The target was a four-helix bundle protein with this sequence: MTTINKFEKLEIWQEAQLLAKEIHLISKETELKTNFRFKEQIKSSSGSMMDNIAEGFETDGNIEFGQFLSIAKGSVGKCRSQIYRLYDYEYISEDKFVELKNKYENLSDRIIKNFIAYLNKKDFKGTNFQ

The starting design was a 91-residue helical minibinder: MSIKDRFLDYIRSQGFSPEAIAFFERAARHYVPRSLRRARRKKAAAGEPPLTPEERQEAYNFGIAEAFLSAMRYQRDRRSGNPHPEDYLDQ

Backbone model:
Amino acid sequence: MTTINKFEKLEIWQEAQLLAKEIHLISKETELKTNFRFKEQIKSSSGSMMDNIAEGFETDGNIEFGQFLSIAKGSVGKCRSQIYRLYDYEYISEDKFVELKNKYENLSDRIIKNFIAYLNKKDFKGTNFQ
Amino acid sequence: MSIKDRFLDYIRSQGFSPEAIAFFERAARHYVPRSLRRARRKKAAAGEPPLTPEERQEAYNFGIAEAFLSAMRYQRDRRSGNPHPEDYLDQ
Repeated sequence: MTTINKFEKLEIWQEAQLLAKEIHLISKETELKTNFRFKEQIKSSSGSMMDNIAEGFETDGNIEFGQFLSIAKGSVGKCRSQIYRLYDYEYISEDKFVELKNKYENLSDRIIKNFIAYLNKKDFKGTNFQ
Repeated sequence: MSIKDRFLDYIRSQGFSPEAIAFFERAARHYVPRSLRRARRKKAAAGEPPLTPEERQEAYNFGIAEAFLSAMRYQRDRRSGNPHPEDYLDQ
């Protein structure tokens, strides 16, 4: 019984997509819209999360999946750092800052949990991790 | 064999550089205590008892997996530059 056969069904991809959409809206609706360099930096980081999760899912091989998830996790960390800059520059409220920071921290943890679950379902040179 | 030893055996079998292997061990020393502290804080915030042995093992495995993913990124980035190890150790 499967049933994750498309990356669009992966919860970590779906959360990355929602966060990328929030960044997009912030880039249009706040003073970030006029900070062109920072806007492009944060849009690139948020897109990289989604793209690397998807590419990892499409890749055959435990290690290759891990490599793409590690890149995605790095981009999540980069976005989390950039959320501090959004707040420090007063482009977002404190409530929005706390919300986004928590969502990025949670996504980082879920990437790791997804990887552990993946390895437990696949033969990674032996029995399940305990 | 521990989860850490299984990851080390795998890394060695794939021909990772000595620097990347050393980084994995350094990352494990960083991420395992970090994972345990986070798990303990979560239990305390919920008013729950201290970690059970099973919960401790889960936190350990989480920290080792995080270290492994960080080492994979570090190894990849060494192929295209001279990454600084500190950039791969989240607080």

The site spanned two helical stretches of the target, one bearing I63, G66, S70 and K73, the other D109, I112, F115, I116 and L119. The binder's third helix lay across both, while its first helix reached the target's C-terminal segment around F124 and F129. All structures and effects on binding described here were computed, not measured in a laboratory. Each trial changed the incumbent, meaning the best binder design up to that point.

## Trial 1: Y10W + A65Y

Y10W + A65Y enlarged a first-helix tyrosine that touched target I63 and F124, and a third-helix alanine resting on target I116. Predicted affinity fell far below the incumbent's. The variant could not be placed reliably, so its contacts were unknown, although crowding by either larger ring was plausible.

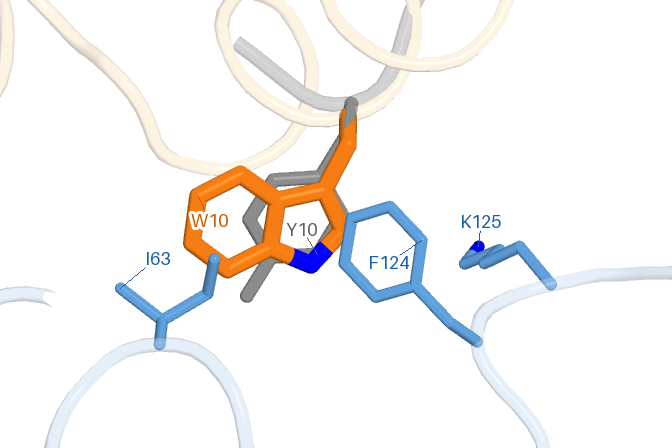
Y10W, overlaid on the earlier pose near target I63, F124 and K125, with the old side chain gray, the new one orange and target residues blue. Each close-up shows one of several predicted models, with close polar atoms joined by dashes; the text follows the consensus of the predictions, so the two can differ.

## Trial 2: R6N + F62N

R6N + F62N replaced a first-helix arginine, hydrogen-bonded to the backbone of target F124 and T127, and a third-helix ring lying against target D109, I112 and K113. The variant's computed affinity was lower than the incumbent's. No dependable pose emerged; asparagine may have lacked the arginine's reach, the ring's nonpolar surface, or both.

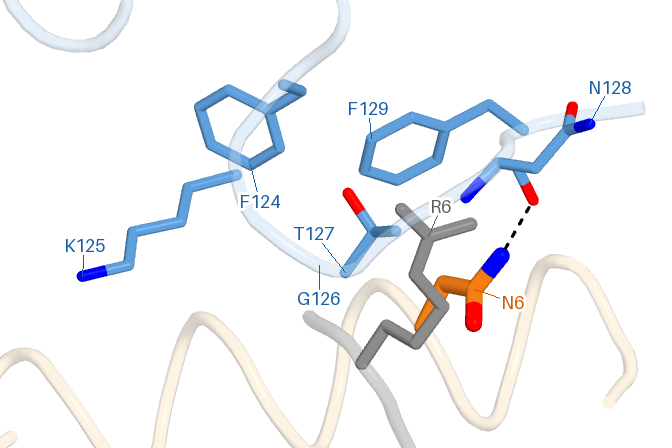
R6N beside target F124, T127 and F129.

## Trial 3: Y10F + F62Y

Y10F + F62Y removed a hydroxyl from the ring touching target I63 and F124 and added one to the ring on target D109, I112 and K113. Predicted binding went down. Both rings kept their partners, while binder F10 also reached target N62 and binder Y62 hydrogen-bonded to target D109. However, salt bridges from binder R38 to target D109 and from binder E66 to target K73 disappeared, perhaps outweighing the new bond.

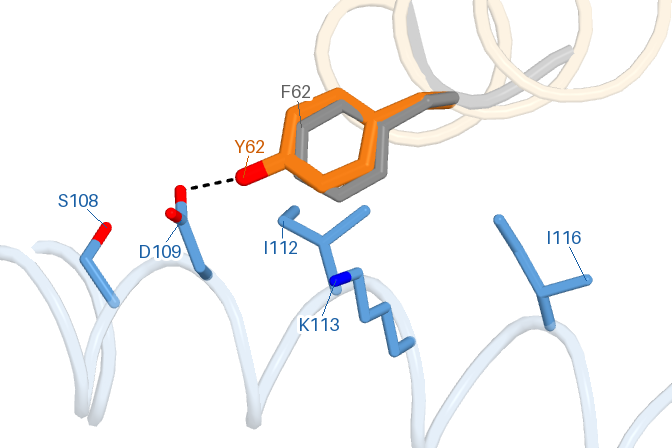
F62Y beside target D109, I112 and K113.

## Trial 4: R38Y + L69I

R38Y + L69I altered the second-helix arginine paired with target D109 and a third-helix leucine seated among target G66, S70, I112 and F115. The changes greatly reduced modelled binding and left the pose uncertain. Tyrosine could not supply the positive charge, and isoleucine, which branches nearer the backbone, may have fitted poorly.

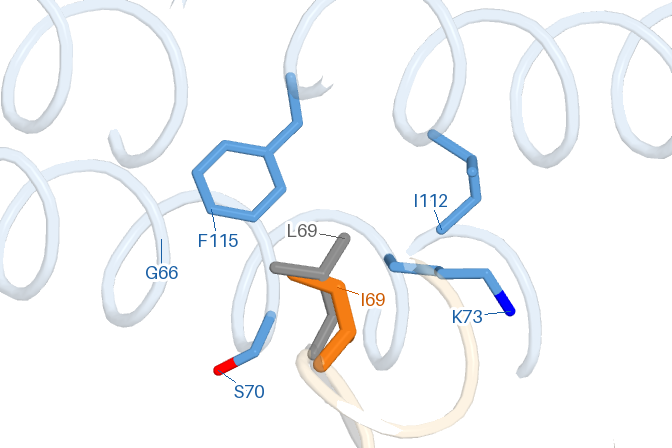
L69I among target G66, S70, I112 and F115.

## Trial 5: F7R + F62M

F7R + F62M removed two rings, one on the first helix against target L119, F124 and F129, the other against target D109, I112 and K113. The pair impaired predicted binding. Without a trustworthy pose the cause remained open, but placing a charge among nonpolar side chains could have been costly.

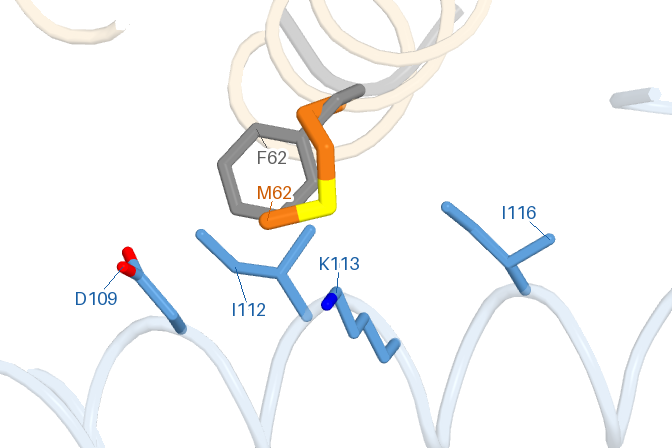
F62M near target D109, I112, K113 and I116.

## Trial 6: N61L + R76Y

N61L + R76Y changed two third-helix residues, an asparagine hydrogen-bonded to the backbone of target Q130 and an arginine lying on target I71. Predicted affinity showed no real departure from the incumbent's, and neither change was kept. The leucine met target I116 and F129, and the tyrosine met target Q67, apparently an even trade for the old contacts.

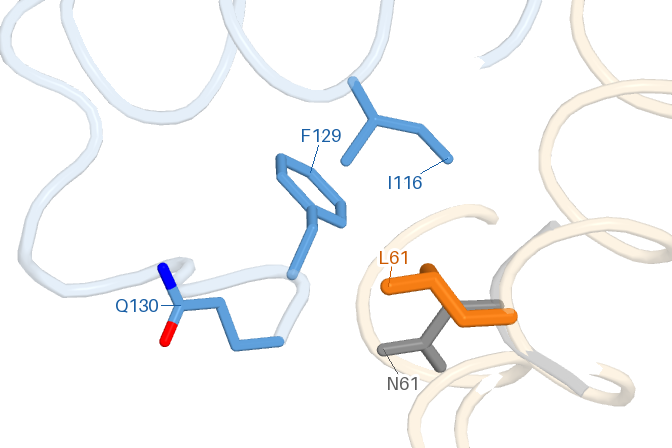
N61L beside target I116, F129 and Q130.

## Trial 7: R38K + N61S

R38K + N61S made conservative swaps at the salt bridge to target D109 and the hydrogen bond to target Q130. Computed affinity was about the same, and the incumbent stayed. Lysine preserved the bridge and serine the backbone bond, which probably explained the tolerance, although binder L69 lost contact with target I112.

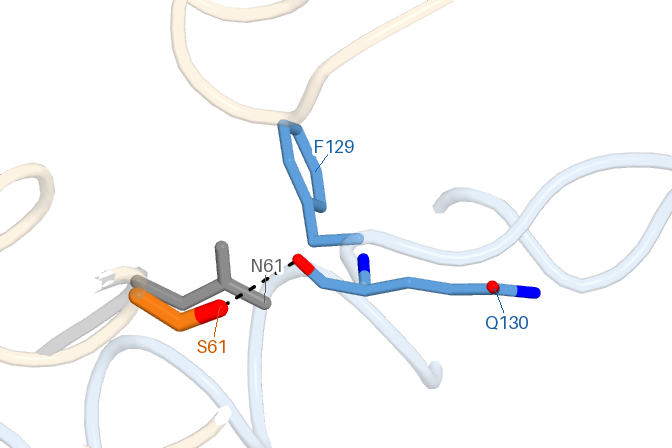
N61S beside target F129 and Q130.

## Trial 8: Y10E + M72L

Y10E + M72L replaced the tyrosine on target I63 and F124 and a third-helix methionine on target I63 and Q67. Predicted binding went up, and the variant became the incumbent. The glutamate touched only target I63, while the leucine kept both of methionine's partners and added target G66. Leucine may have fitted the shallow surface over this glycine, or glutamate may have suited a partly exposed position; their contributions were not separated.

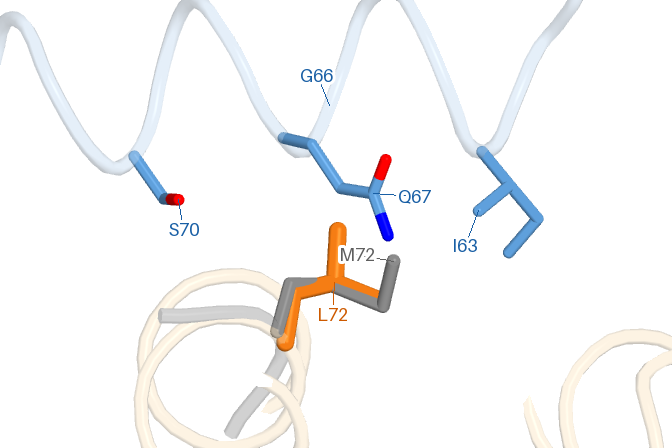
M72L against target I63, G66 and Q67.

## Trial 9: Q14R + R38K

Q14R + R38K changed a first-helix glutamine touching target I63 and the arginine paired with target D109. Together they boosted modelled binding, and both were carried forward. Binder R14 stayed on target I63 and gained a salt bridge to target E64, while the lysine maintained the existing bridge. The added charge pair was the likelier cause, since R38K had brought no gain alongside N61S.

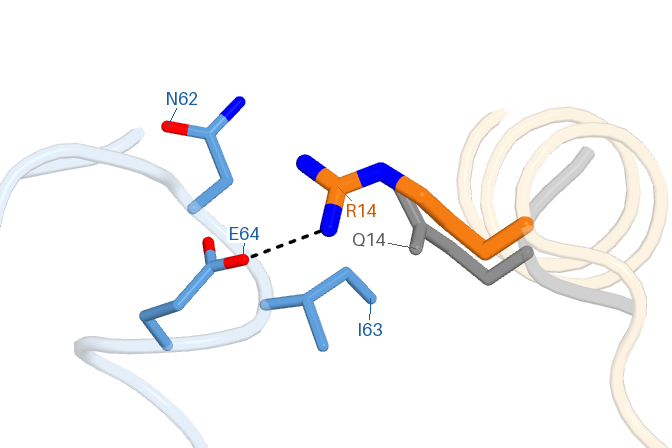
Q14R beside target N62, I63 and E64.

## Trial 10: L69Y + R73V

L69Y + R73V replaced the leucine contacting target G66, I112 and F115 and a third-helix arginine that only grazed target S70. This combination severely impaired predicted binding, and no reliable pose was found. One possible reason was that tyrosine drove a hydroxyl into a largely nonpolar seat, although valine also tends to destabilize helices.

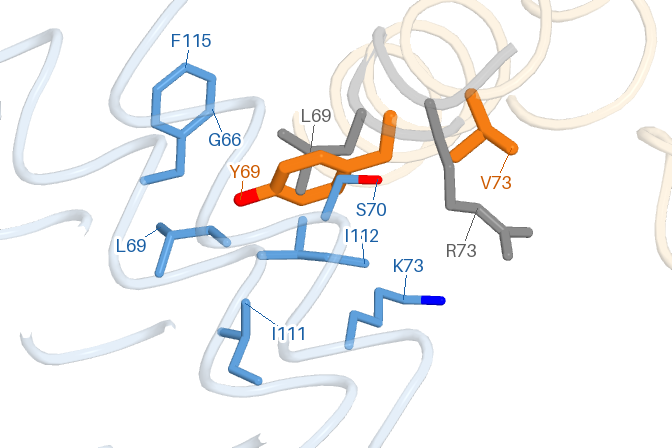
L69Y + R73V near target G66, S70, I112 and F115.

## Trial 11: I3L + F16Y

I3L + F16Y altered a first-helix isoleucine, by then without a steady partner, and a loop phenylalanine resting on target I63. Expected affinity was essentially level with that of the incumbent, which was retained. The leucine merely brushed target I116 and L119, and the tyrosine target I63 and Q67, probably too lightly to matter. Binder R6 gained a hydrogen bond to the backbone of target L119 without evident benefit.

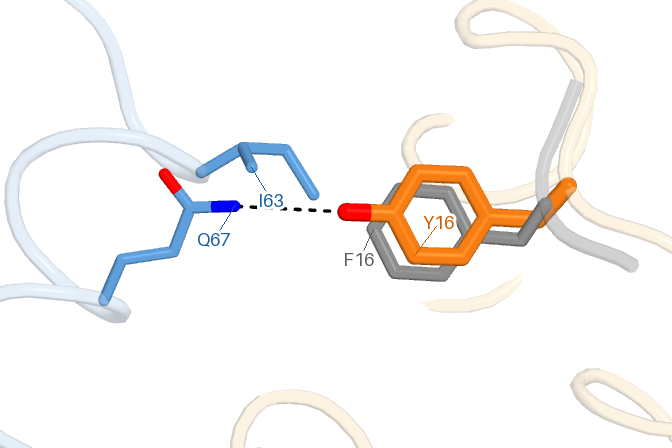
F16Y near target I63 and Q67.

## Trial 12: F7L + F16Y

F7L + F16Y replaced the ring then touching target F115, L119 and F124, and again added a hydroxyl to the loop ring on target I63. The variant's predicted affinity was far higher, making it the incumbent. The binder shifted, with its L7 on target L119 and its Y16 on target I63. Binder I11 also reached target I63, and hydrogen bonds formed from binder R76 to target S70 and from binder R6 to the backbone of target L119, though the salt bridge to target K73 was lost. Since F16Y had done little alongside I3L, the smaller residue at position 7 probably allowed the reseating, perhaps with the tyrosine's help.

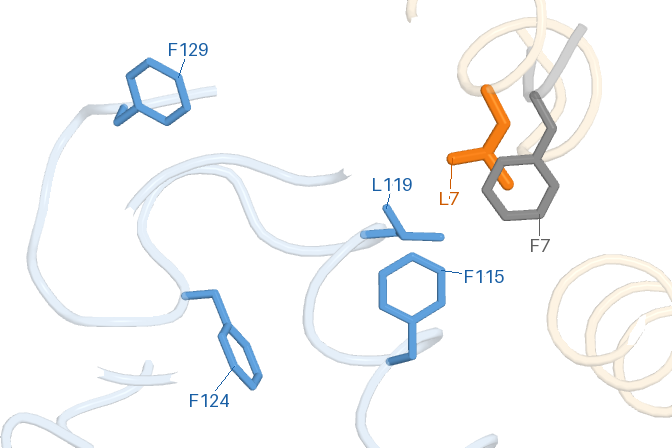
F7L near target F115, L119, F124 and F129.

## Trial 13: E10L + R14K

E10L + R14K changed two residues bordering target I63, a glutamate now hydrogen-bonded to target N62 and the arginine paired with target E64. Computed binding dropped. Both replacements still touched target I63, but the two polar links vanished, as did the bond from binder R76 to target S70. Packing alone seemed insufficient here, and lysine's charge did not guarantee arginine's salt bridge.

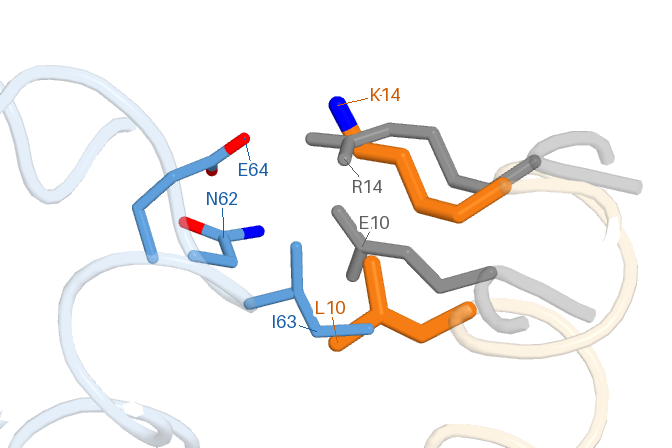
E10L + R14K beside target N62, I63 and E64.

## Trial 14: A65I + E66F

A65I + E66F enlarged adjacent third-helix residues that lay on target I116 and I112, respectively. The changes sharply reduced predicted binding. The isoleucine added contacts with target I112 and F115, and the phenylalanine with target K73, but binder I11 left target I63 and binder R76 lost its hydrogen bond. The extra bulk may have wedged the helices apart.

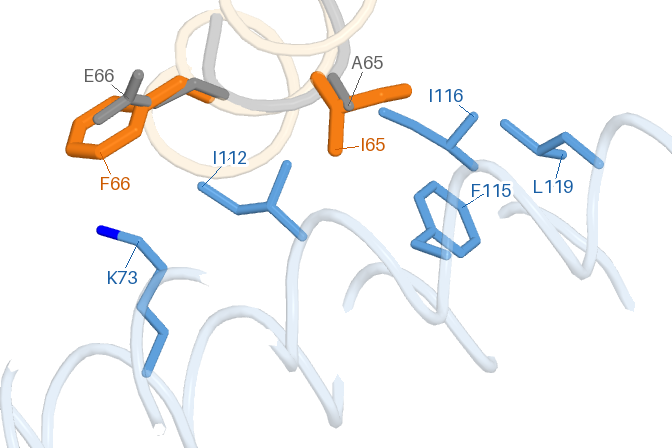
A65I + E66F against target K73, I112, F115 and I116.

## Trial 15: N61R + A65L

N61R + A65L lengthened two side chains that both touched target I116. The pair markedly weakened modelled binding. The arginine reached target F129 and Q130, and the leucine covered target F115 and I116, yet the binder's first helix lost contacts with target L119 and its hydrogen bond to target N62. As before, a larger residue at position 65 may have displaced contacts elsewhere.

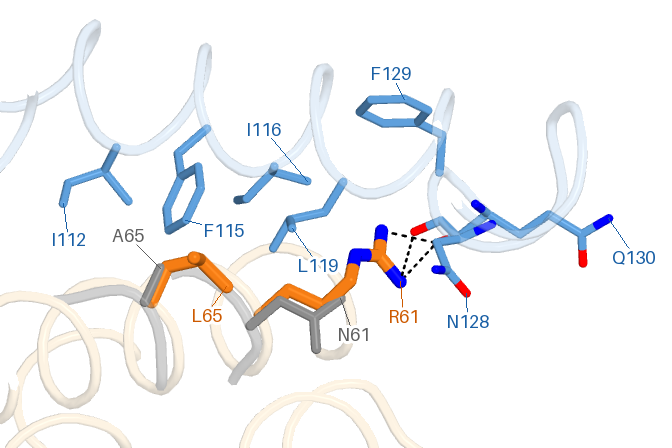
N61R + A65L near target F115, I116, F129 and Q130.

## Trial 16: E10Y + S35A

E10Y + S35A restored tyrosine in place of the glutamate on target N62 and I63, and changed a second-helix serine with no steady target contact. Predicted affinity declined steeply from the incumbent's. The tyrosine regained target F124 but made no bond to target N62, and binder I11 and R14 both left target I63. The alanine also had no steady partner, making the ring the likelier cause, though an effect on the binder's fold remained possible.

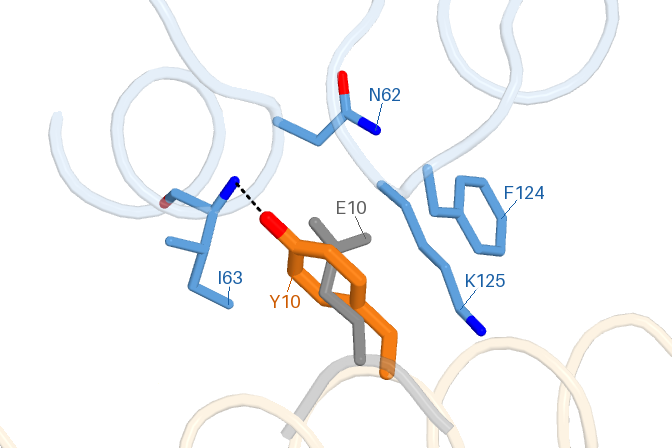
E10Y near target N62, I63 and F124.

## Trial 17: F68M + L69F

F68M + L69F replaced a third-helix ring on target F115 and the neighboring leucine on target G66, S70 and F115. Computed affinity roughly matched the incumbent's, so the changes were not kept. The methionine touched target I63, while the new ring retained leucine's partners and added the target's L69, K73, I111 and I112. This seat apparently had room for a nonpolar ring, but the wider contact brought no net gain.

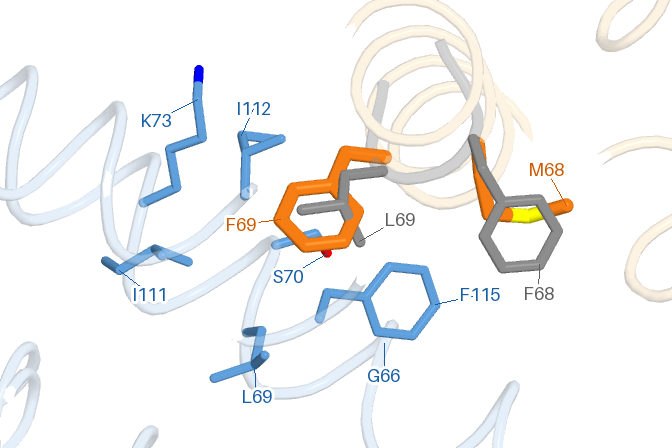
F68M + L69F among target G66, S70, I111, I112 and F115.

## Trial 18: I3V + L72A

I3V + L72A trimmed an isoleucine that skimmed target I116, L119 and N120, and the leucine covering target G66 and Q67. Predicted binding fell a long way. The valine remained marginal, the alanine touched only target Q67, and the links from binder I11 to target I63 and binder R76 to target S70 were lost. Alanine probably left a gap over the target's glycine.

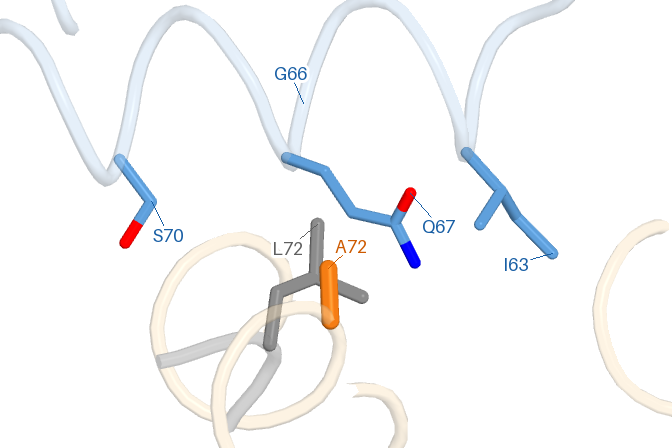
L72A beside target I63, G66, Q67 and S70.

## The final design

The best design overall came from trial 12 and carried F7L + Y10E + Q14R + F16Y + R38K + M72L. It had a confidently modelled interface and was predicted to bind far better than the starting design.

Its sequence was: MSIKDRLLDEIRSRGYSPEAIAFFERAARHYVPRSLRKARRKKAAAGEPPLTPEERQEAYNFGIAEAFLSALRYQRDRRSGNPHPEDYLDQ

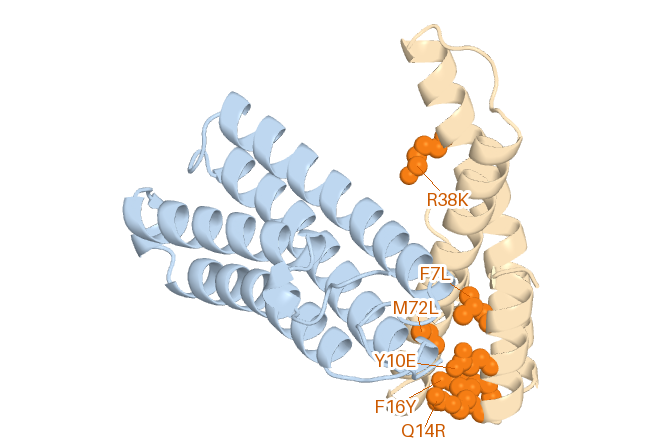
The final complex, with the target pale blue, the binder pale orange and side chains that differ from the start as orange spheres.

## What the predictions favored

The predictions favored a closely fitted, nonpolar face on the binder's third helix: phenylalanine at 62 against target I112 and K113, alanine at 65 against target I116, phenylalanine at 68 on target F115, and leucines at 69 and 72 over target G66. Phenylalanine at 69 was tolerated alongside methionine at 68.

Around this core, they favored leucine at binder position 7 on target L119, with binder I11 and Y16 flanking target I63. Polar partners completed the rim: glutamate at 10 for target N62, arginine at 14 for target E64, a positive residue at 38 for target D109, and arginines at 6 and 76 for the target's L119 backbone and S70.

They disfavored variants that enlarged binder position 65, shrank 72 to alanine, replaced the phenylalanine at 62, put isoleucine or tyrosine at 69, or exchanged the glutamate at 10 for leucine or tyrosine. Because every change came paired with another, these preferences remained inferences. Extra local contact was a poor guide to predicted binding when it came at the expense of contacts elsewhere.